The target was cerato-platanin, a small secreted fungal protein, from Polyporales; the sequence shown may be one domain of it: MRSSTFASVAALLAFPVVHGQDMGTPMNVSVSFDQTYDNPNNSMDLVACSDGINGLITRNGWTTFGQASGFPNIGGSFAVAGFDSPNCGTCWQLSFAATNKTLNVLAIDVAPLGFNIALEAMNVLTNNASVDLGRVEMTAVQVDATGCEQGGVKKLPPSVHG

The binder was a nanobody of 118 residues, which served as the first parent: QVQLVESGGGLVRPGGSLRLSCAASGSIFSFLNVGWYRQAPGKQRELVARISPTDYLRYADSVKGRFTISRDNAKNAVYLQMNSLKPEDTAVYYCNAILLTPDKGEYWGQGTQVTVSS

This is the structural model for those sequences.
């Protein structure tokens, strides 16, 4: 009769489920950059999500780009149709197939062709090739707003040529 | 192609009033913000007043209570009523608009001179 009782207390590290696992339908979007989004001192008055009930100055007191959640991972999105859009402050995961990189960006502005984001943010996705590429297609999916509170899910890769 | 044209500048005495107008021409789908900046010789361009599509207003502290921004959607125009003018208000005043045509763009007028001379 073997009496070896092995009580393994497995400490369940309950990692919280990251908001954003409930992803929307992926879509193809055109992505470009605009260095105005890289400047933390630029006024939120320059973008569609400034004032109004849904605006980010009104809701959060963010008067400059540097105050926006996840800066510099911010920009314009097709989902923001105009001033005071109900889609102001939505969080979008961009994926670039050519590099296998993803990044969450906060929608603060219009971009009818897809996304128009900080150069630094696009460079994370393109391995620093954004200026040479200009505009590329990526996959976009809306994720929970908490996905933009930490600036996305991906680090900038080491700088390389090629 | 969108153009912004300012008018209404001129020479006034301290304590006087002027009304600036900015009219937009061209195909405009909508706007995100419109307003006025000014630049005195040797100084940086500074915000004077802005108005949003739902009439949220912003004023520089130096003009609050003296200047009033307004708009007329039927005419695609924005106005700056400037009262109690001071020599420090002397500058070139520029109309600025963030417009959709349908792509987003920032547009500037060529400016109108306001001179407040004692």
């Amino acid at each position: 009769m073997r009496s070896s009782t092995f009580a393994s207390v497995a400490a369940l590290l309950a990692f919280p489920v990251v908001h954003g696992q409930d992803m929307g339908t992926p879509m193809n979007v055109s992505v470009s950059f605009d260095q105005t989004y890289d400047n933390p001192n630029n006024s939120m008055d320059l973008v569609a999500c400034s004032d109004g009930i849904n605006g980010l100055i009104t809701r959060n007191g963010w008067t400059t780009f540097g105050q926006a959640s996840g800066f510099p991972n911010i920009g314009g999105s097709f989902a923001v149709a105009g001033f005071d859009s109900p889609n102001c402050g939505t969080c979008w995961q961009l994926s670039f197939a050519a590099t296998n990189k993803t990044l969450n960006v906060l929608a603060i502005d219009v971009a009818p062709l897809g996304f128009n984001i900080a150069l630094e943010a696009m460079n994370v996705l393109t391995n620093n090739a954004s200026v040479d590429l200009g505009r590329v297609e990526m996959t976009a999916v809306q994720v929970d707003a908490t996905g933009c509170e930490q600036g996305g899910v991906k680090k900038l890769p080491p700088s390389v040529h090629g | 192609q969108v153009q912004l044209v300012e008018s209404g500048g001129g020479l006034v005495r301290p304590g006087g009033s002027l009304r600036l107008s900015c009219a937009a021409s061209g195909s405009i789908f909508s706007f995100l913000n419109v307003g006025w900046y000014r630049q005195a010789p040797g100084k940086q361009r500074e915000l004077v007043a802005r108005i949003s599509p739902t009439d949220y207003l912003r004023y520089a502290d130096s003009v609050k209570g003296r200047f009033t921004i307004s708009r007329d959607n039927a005419k695609n125009a924005v106005y700056l009523q400037m009262n109690s003018l001071k020599p420090e208000d002397t500058a070139v005043y520029y109309c600025n608009a963030i417009l959709l045509t349908p792509d987003k763009g920032e547009y500037w007028g060529q400016g109108t001179q306001v001179t407040v001379s004692s």

Residues are numbered sequentially along each chain as shown, so the nanobody numbers do not follow an antibody scheme. Every structure and every effect on binding described here was computed, not measured, and whether any of these designs truly binds is unknown.

The modelled site was partly acidic and partly greasy. D45 and L46 of the target lay in a helix, followed by a loop holding V47, A48, S50, D51 and G52. F83 stood on another loop and offered an exposed aromatic ring, while D109 and V110 lay on a third. In the starting pose, L32 in CDR1 of the binder rested on A48, G82 and F83 of the target, and its neighbor N33 hydrogen-bonded to the backbone of D45. From CDR2, S52, P53 and T54 lined F83, Y56 covered D51 and G52, R50 lay against D45, and R58 formed salt bridges with both D45 and D51. In CDR3, K104 paired with D109, touched V110 and hydrogen-bonded to the backbone of L46.

The first variant carried N33Y in CDR1. Binding of this binder to the target, given the substitution, was predicted to drop sharply. N33 had hydrogen-bonded to the backbone of D45; with tyrosine in its place, the model found no placement it could trust. A bulky, rigid ring probably fitted poorly where a small polar side chain had sat. The parent was unchanged.

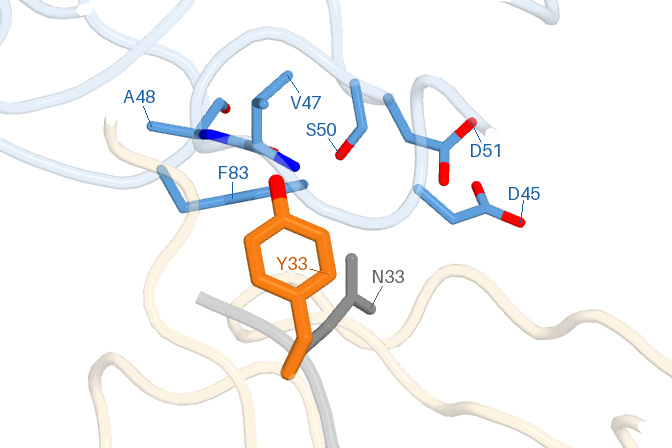
N33Y on the binder, laid onto the parent's pose, with target residues D45, V47, A48, S50, D51 and F83; the old side chain is gray, the new one orange and the target's residues blue. The close-ups each come from a single predicted structure, whose polar contacts are dashed; the text counts only contacts that most of the models share.

The next variant combined L32K in CDR1, Y56N in CDR2 and I98T in CDR3. Together they yielded a binder that, compared with the parent, was predicted to grip the target far less firmly. L32 had covered A48, G82 and F83, Y56 had covered D51 and G52, and I98 had only grazed L46. No reliable pose remained for the triple variant. All three substitutions removed hydrophobic or aromatic surface, which may have contributed, but their separate effects could not be told apart.

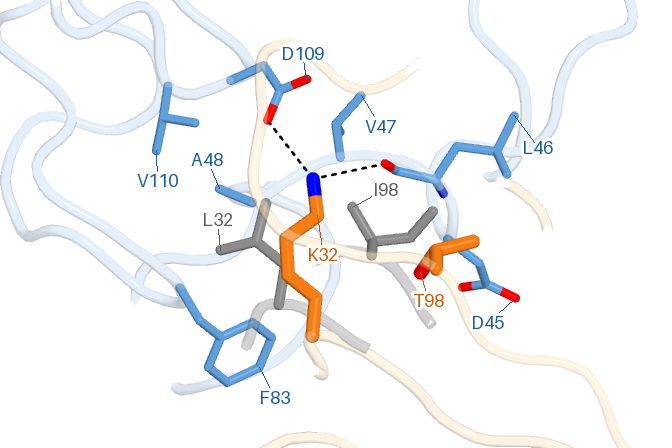
L32K and I98T on the binder, with target residues D45, L46, V47, A48, F83, D109 and V110.

S52Y, in CDR2, was computed to be strongly affinity-reducing. In the parent, the small S52 lay against F83 of the target. The tyrosine variant had no dependable pose, perhaps because a large ring was too bulky for the space beside F83. The parent stood.

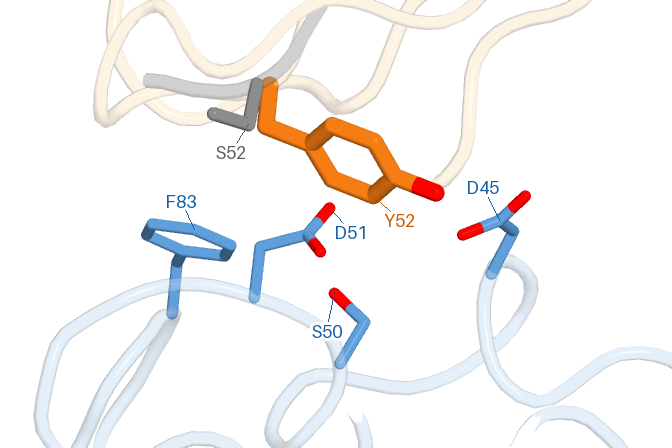
S52Y on the binder, laid onto the parent's pose, with target residues D45, S50, D51 and F83.

N33Y was then tried again, joined by I98W and D103V in CDR3. With all three applied, binding was predicted to go down by a large margin. The hydrogen bond from N33 to the backbone of D45 was again no longer seen, and the slight contacts of I98 with L46 and of D103 with P112 were not recovered in any convincing pose. N33Y had done as badly alone, so this result said little about the two CDR3 substitutions.

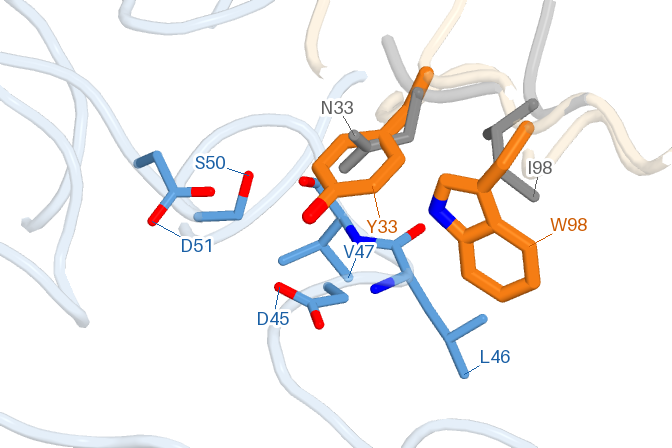
N33Y and I98W on the binder, laid onto the parent's pose, with target residues D45, L46, V47, S50 and D51.

With N33K, binding of this binder to the target was predicted to stay about level, and the parent was kept. K33 preserved the hydrogen bond to the backbone of D45 and added one to S50. The binder also shifted: L100 now reached F83 and P102 reached P112, but L32 lost A48, G82 and F83. The gains and losses plausibly offset each other. Unlike tyrosine, lysine is flexible and polar along its tip, which may be why it was tolerated here.

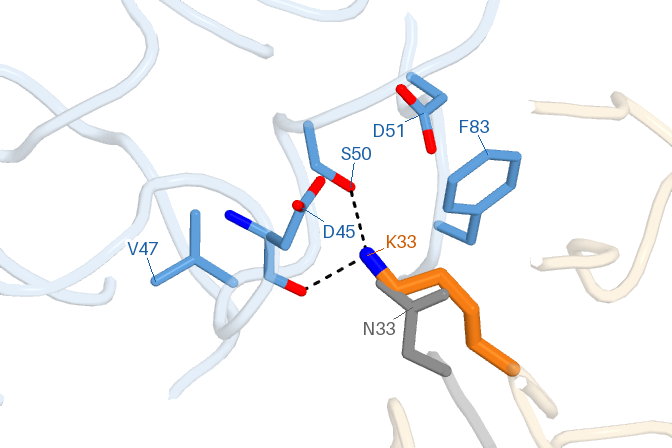
N33K on the binder, with target residues D45, V47, S50, D51 and F83.

S52T yielded a binder that, compared with the parent, was expected to grip the target less firmly, though the fall was smaller than for S52Y. Threonine keeps the hydroxyl of serine and adds only a methyl group, yet the contact with F83 could no longer be placed with confidence. The contacts do not explain why so mild a change should cost binding.

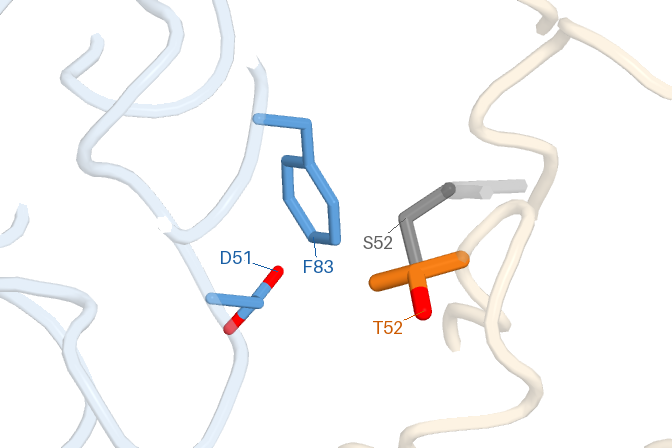
S52T on the binder, with target residues D51 and F83.

R58K, also in CDR2, was predicted to be strongly affinity-reducing. R58 had bridged two target acids, D45 and D51. Lysine keeps the positive charge, but no firm pose was found for it. Arginine spreads its charge over a broader group, which probably suits a pair of aspartates better than lysine's single amine.

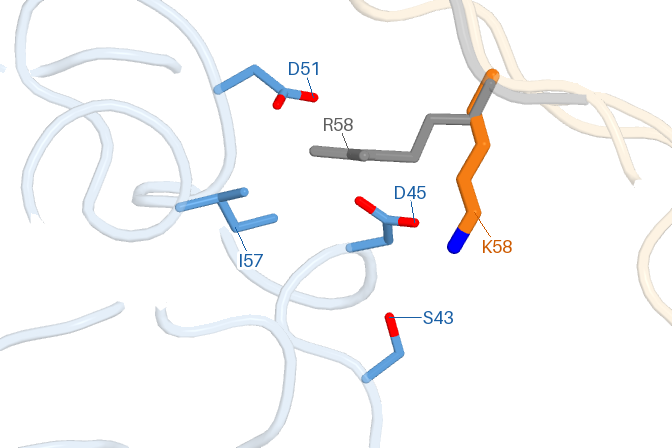
R58K on the binder, laid onto the parent's pose, with target residues S43, D45, D51 and I57.

The following variant joined F31I in CDR1, P53L in CDR2 and L99I in CDR3. With these applied, binding was predicted to go down greatly. F31 had merely brushed F83, P53 had rested squarely on it, and L99 had no lasting contact with the target. The interface could not be modelled reliably afterwards, and no one of the three can be singled out as the cause.

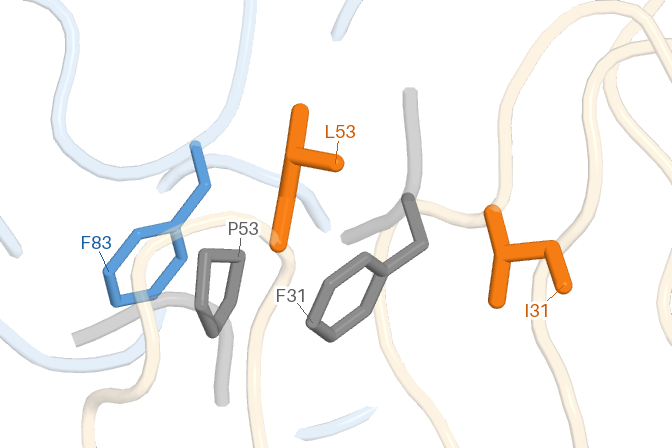
P53L and F31I on the binder, with target residue F83.

Given Y56L, binding of this binder to the target was predicted to drop steeply. Y56 had lain across D51 and G52. Leucine is hydrophobic too, but it lacks both the aromatic ring and the hydroxyl, and it left no trustworthy pose. Next to a charged aspartate, a purely greasy side chain was probably a poor replacement.

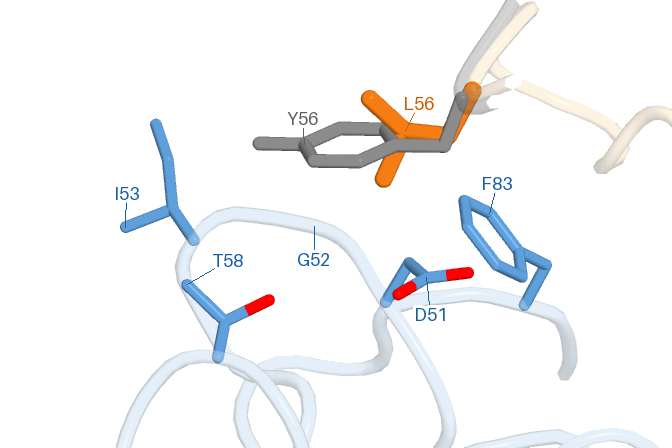
Y56L on the binder, laid onto the parent's pose, with target residues D51, G52, I53, T58 and F83.

L99G in CDR3 yielded a binder that, compared with the parent, was modelled as gripping the target far less firmly. L99 made no steady contact, so no lost interaction accounts for the fall. Glycine makes a chain more flexible, and a looser CDR3 may have held its neighbors less well.

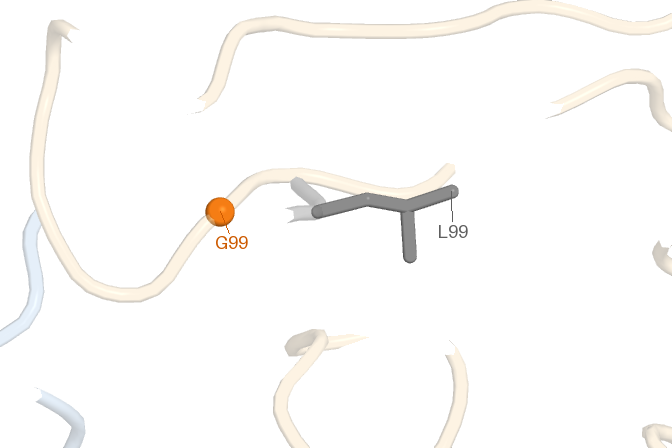
L99G on the binder, laid onto the parent's pose, with no target residue close enough to be drawn.

L100Y, one position along, was predicted to be affinity-enhancing, and it became part of the new parent. L100 had only skimmed A81 and V110. Y100 lay against L46, V47, A48 and F83 and hydrogen-bonded to S50 and to the backbone of D45. R58 now also packed against D51, and I98 against D45, while L32 gave up A48, G82 and F83. A side chain both aromatic and polar probably suited this mixed surface, enough to outweigh the loss at L32.

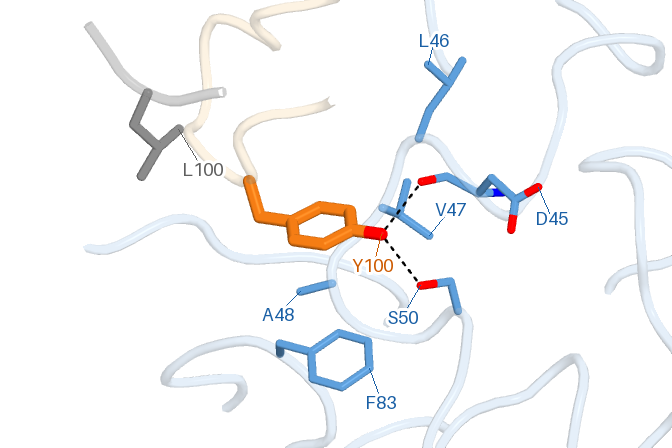
L100Y on the binder, with the old binder laid onto the new pose, and target residues D45, L46, V47, A48, S50 and F83.

L99V was applied to this new parent, and binding was predicted to go up; the substitution was carried forward. Neither L99 nor V99 held any lasting contact with the target. The changes appeared nearby, where T101 settled against V110 and K104 regained its hydrogen bond to the backbone of L46. The effect was therefore probably indirect, through the loop.

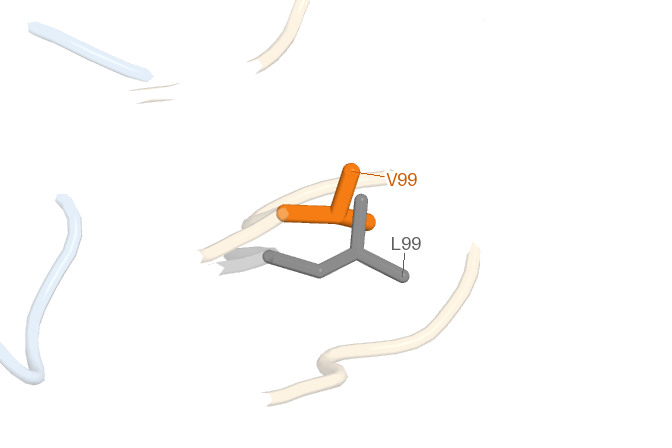
L99V on the binder, with no target residue close enough to be drawn.

The next variant joined N33A in CDR1, S52Q in CDR2 and P102A in CDR3. Given all three, binding of this binder to the target was predicted to rise, and all were kept in the new parent. By this stage N33 only grazed S50, and A33 made no steady contact. Q52 stayed against F83 and added both packing and a hydrogen bond to D51. A102 lightly touched D34, V110, P112 and N116. Elsewhere, Y56 reached F83, and K104 gained a salt bridge with D34 and contact with T36, whereas P53 left F83, R58 left I57 and Y100 lost its hydrogen bond to D45. Q52 made the clearest direct gain, but the variant does not show which substitution was responsible.

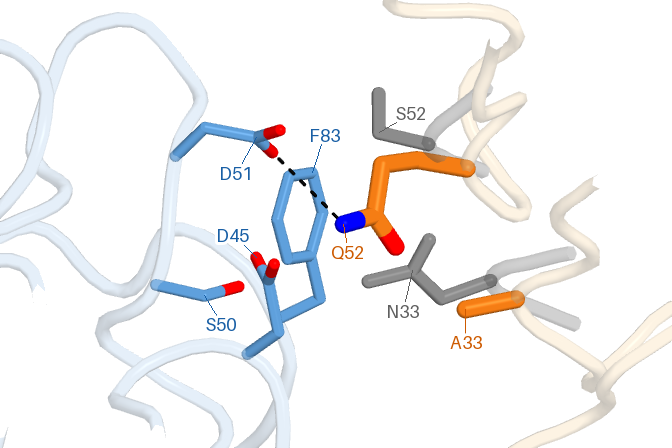
S52Q and N33A on the binder, with target residues D45, S50, D51 and F83.

R58N yielded a binder that, compared with this parent, was predicted to grip the target far less firmly. R58 had still been paired with D45 and D51. Asparagine is shorter and uncharged, so it could not replace those salt bridges, and no sound pose emerged. The parent kept its arginine.

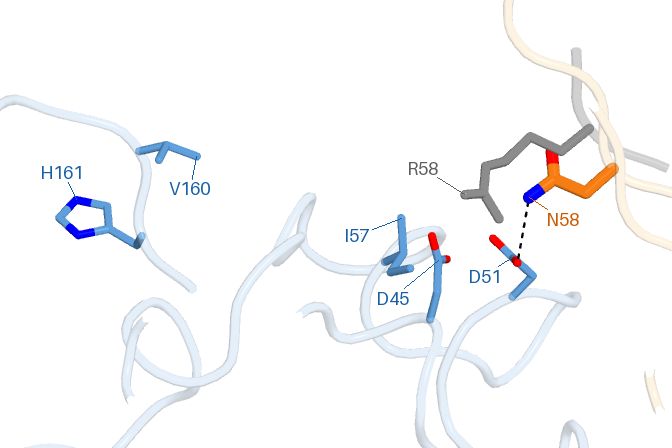
R58N on the binder, with target residues D45, D51, I57, V160 and H161.

E106D, at the far end of CDR3, was computed to be strongly affinity-reducing. Both E106 and D106 only grazed L46. The visible losses were at K104, which let go of D34, T36 and Y37 of the target, while A102 gained contact with P112. The shorter acid may have altered how the loop presented K104, although the contacts do not prove it.

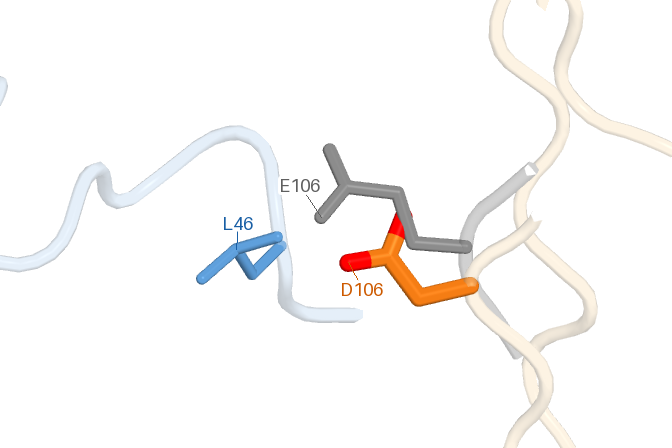
E106D on the binder, with target residue L46.

Another variant combined R58N and Y59N in CDR2 with Y100L in CDR3. With these applied, binding was predicted to go down heavily. The variant put at risk both the salt bridges of R58 and the packing of Y100 on L46, V47, A48 and F83; Y59 had no steady contact. No credible pose was found. Since R58N alone had been just as damaging, the shares of Y59N and Y100L remain unknown.

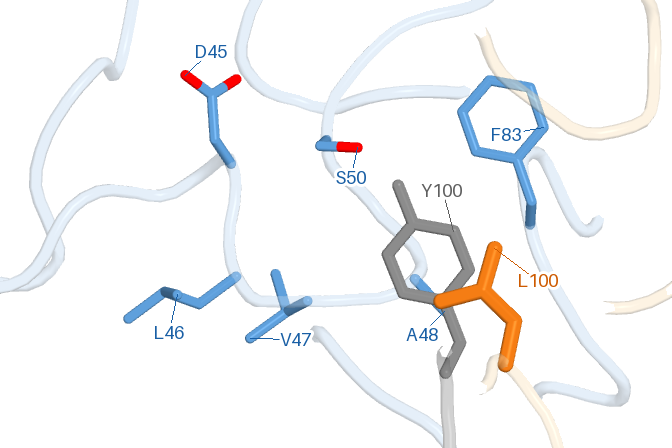
Y100L on the binder, with target residues D45, L46, V47, A48, S50 and F83.

Given D55G in CDR2, binding of this binder to the target was predicted to stay about level, and the parent was retained. Neither D55 nor G55 held any steady contact with the target, which fits the absence of a clear effect.

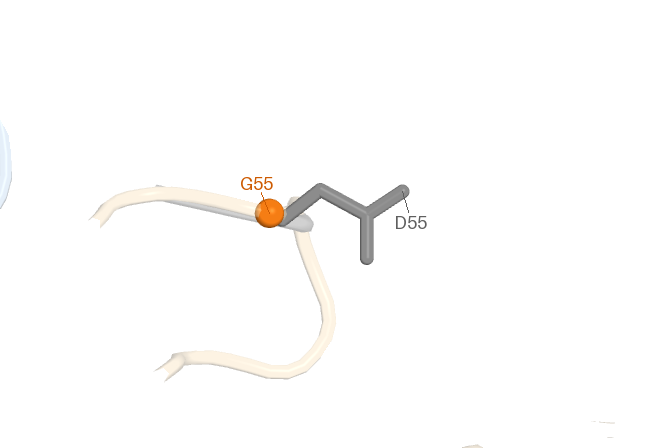
D55G on the binder, with no target residue close enough to be drawn.

The best design overall was thus the parent carrying N33A, S52Q, L99V, L100Y and P102A, predicted to bind far better than the starting nanobody: QVQLVESGGGLVRPGGSLRLSCAASGSIFSFLAVGWYRQAPGKQRELVARIQPTDYLRYADSVKGRFTISRDNAKNAVYLQMNSLKPEDTAVYYCNAIVYTADKGEYWGQGTQVTVSS

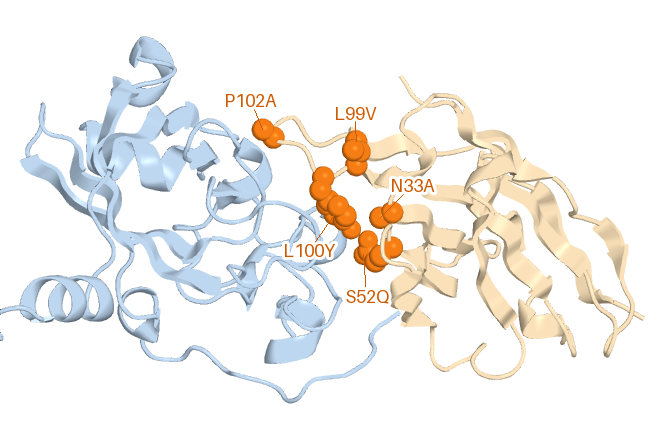
The whole final complex, with the target in pale blue, the binder in pale orange and the side chains that differ from the start as orange spheres.

For this target, the predictions favor a binder that answers its acidic patch with positive charge and its exposed F83 with close packing. R58 was the most clearly tested position: it faced D45 and D51, and neither lysine nor asparagine was an adequate substitute. R50, beside D45, and K104, near D34 and D109, appeared to serve the same acidic surface, though neither was itself varied. Position 56 favored tyrosine over leucine, next to D51, G52 and F83. Position 100 favored tyrosine over leucine in the original parent, against L46, V47, A48 and F83; the later return to leucine came with other changes and adds little.

At position 52, tyrosine and threonine were both unfavorable, while glutamine, which can reach D51 and still touch F83, appeared in a successful combination that does not isolate its effect. Position 33 tolerated lysine, and alanine was part of that same combination, but tyrosine there is best avoided. Residues without direct contact also deserve care: at position 99 valine was favored and glycine was not, and shortening E106 was predicted to be costly. D55, by contrast, seemed free to change to glycine.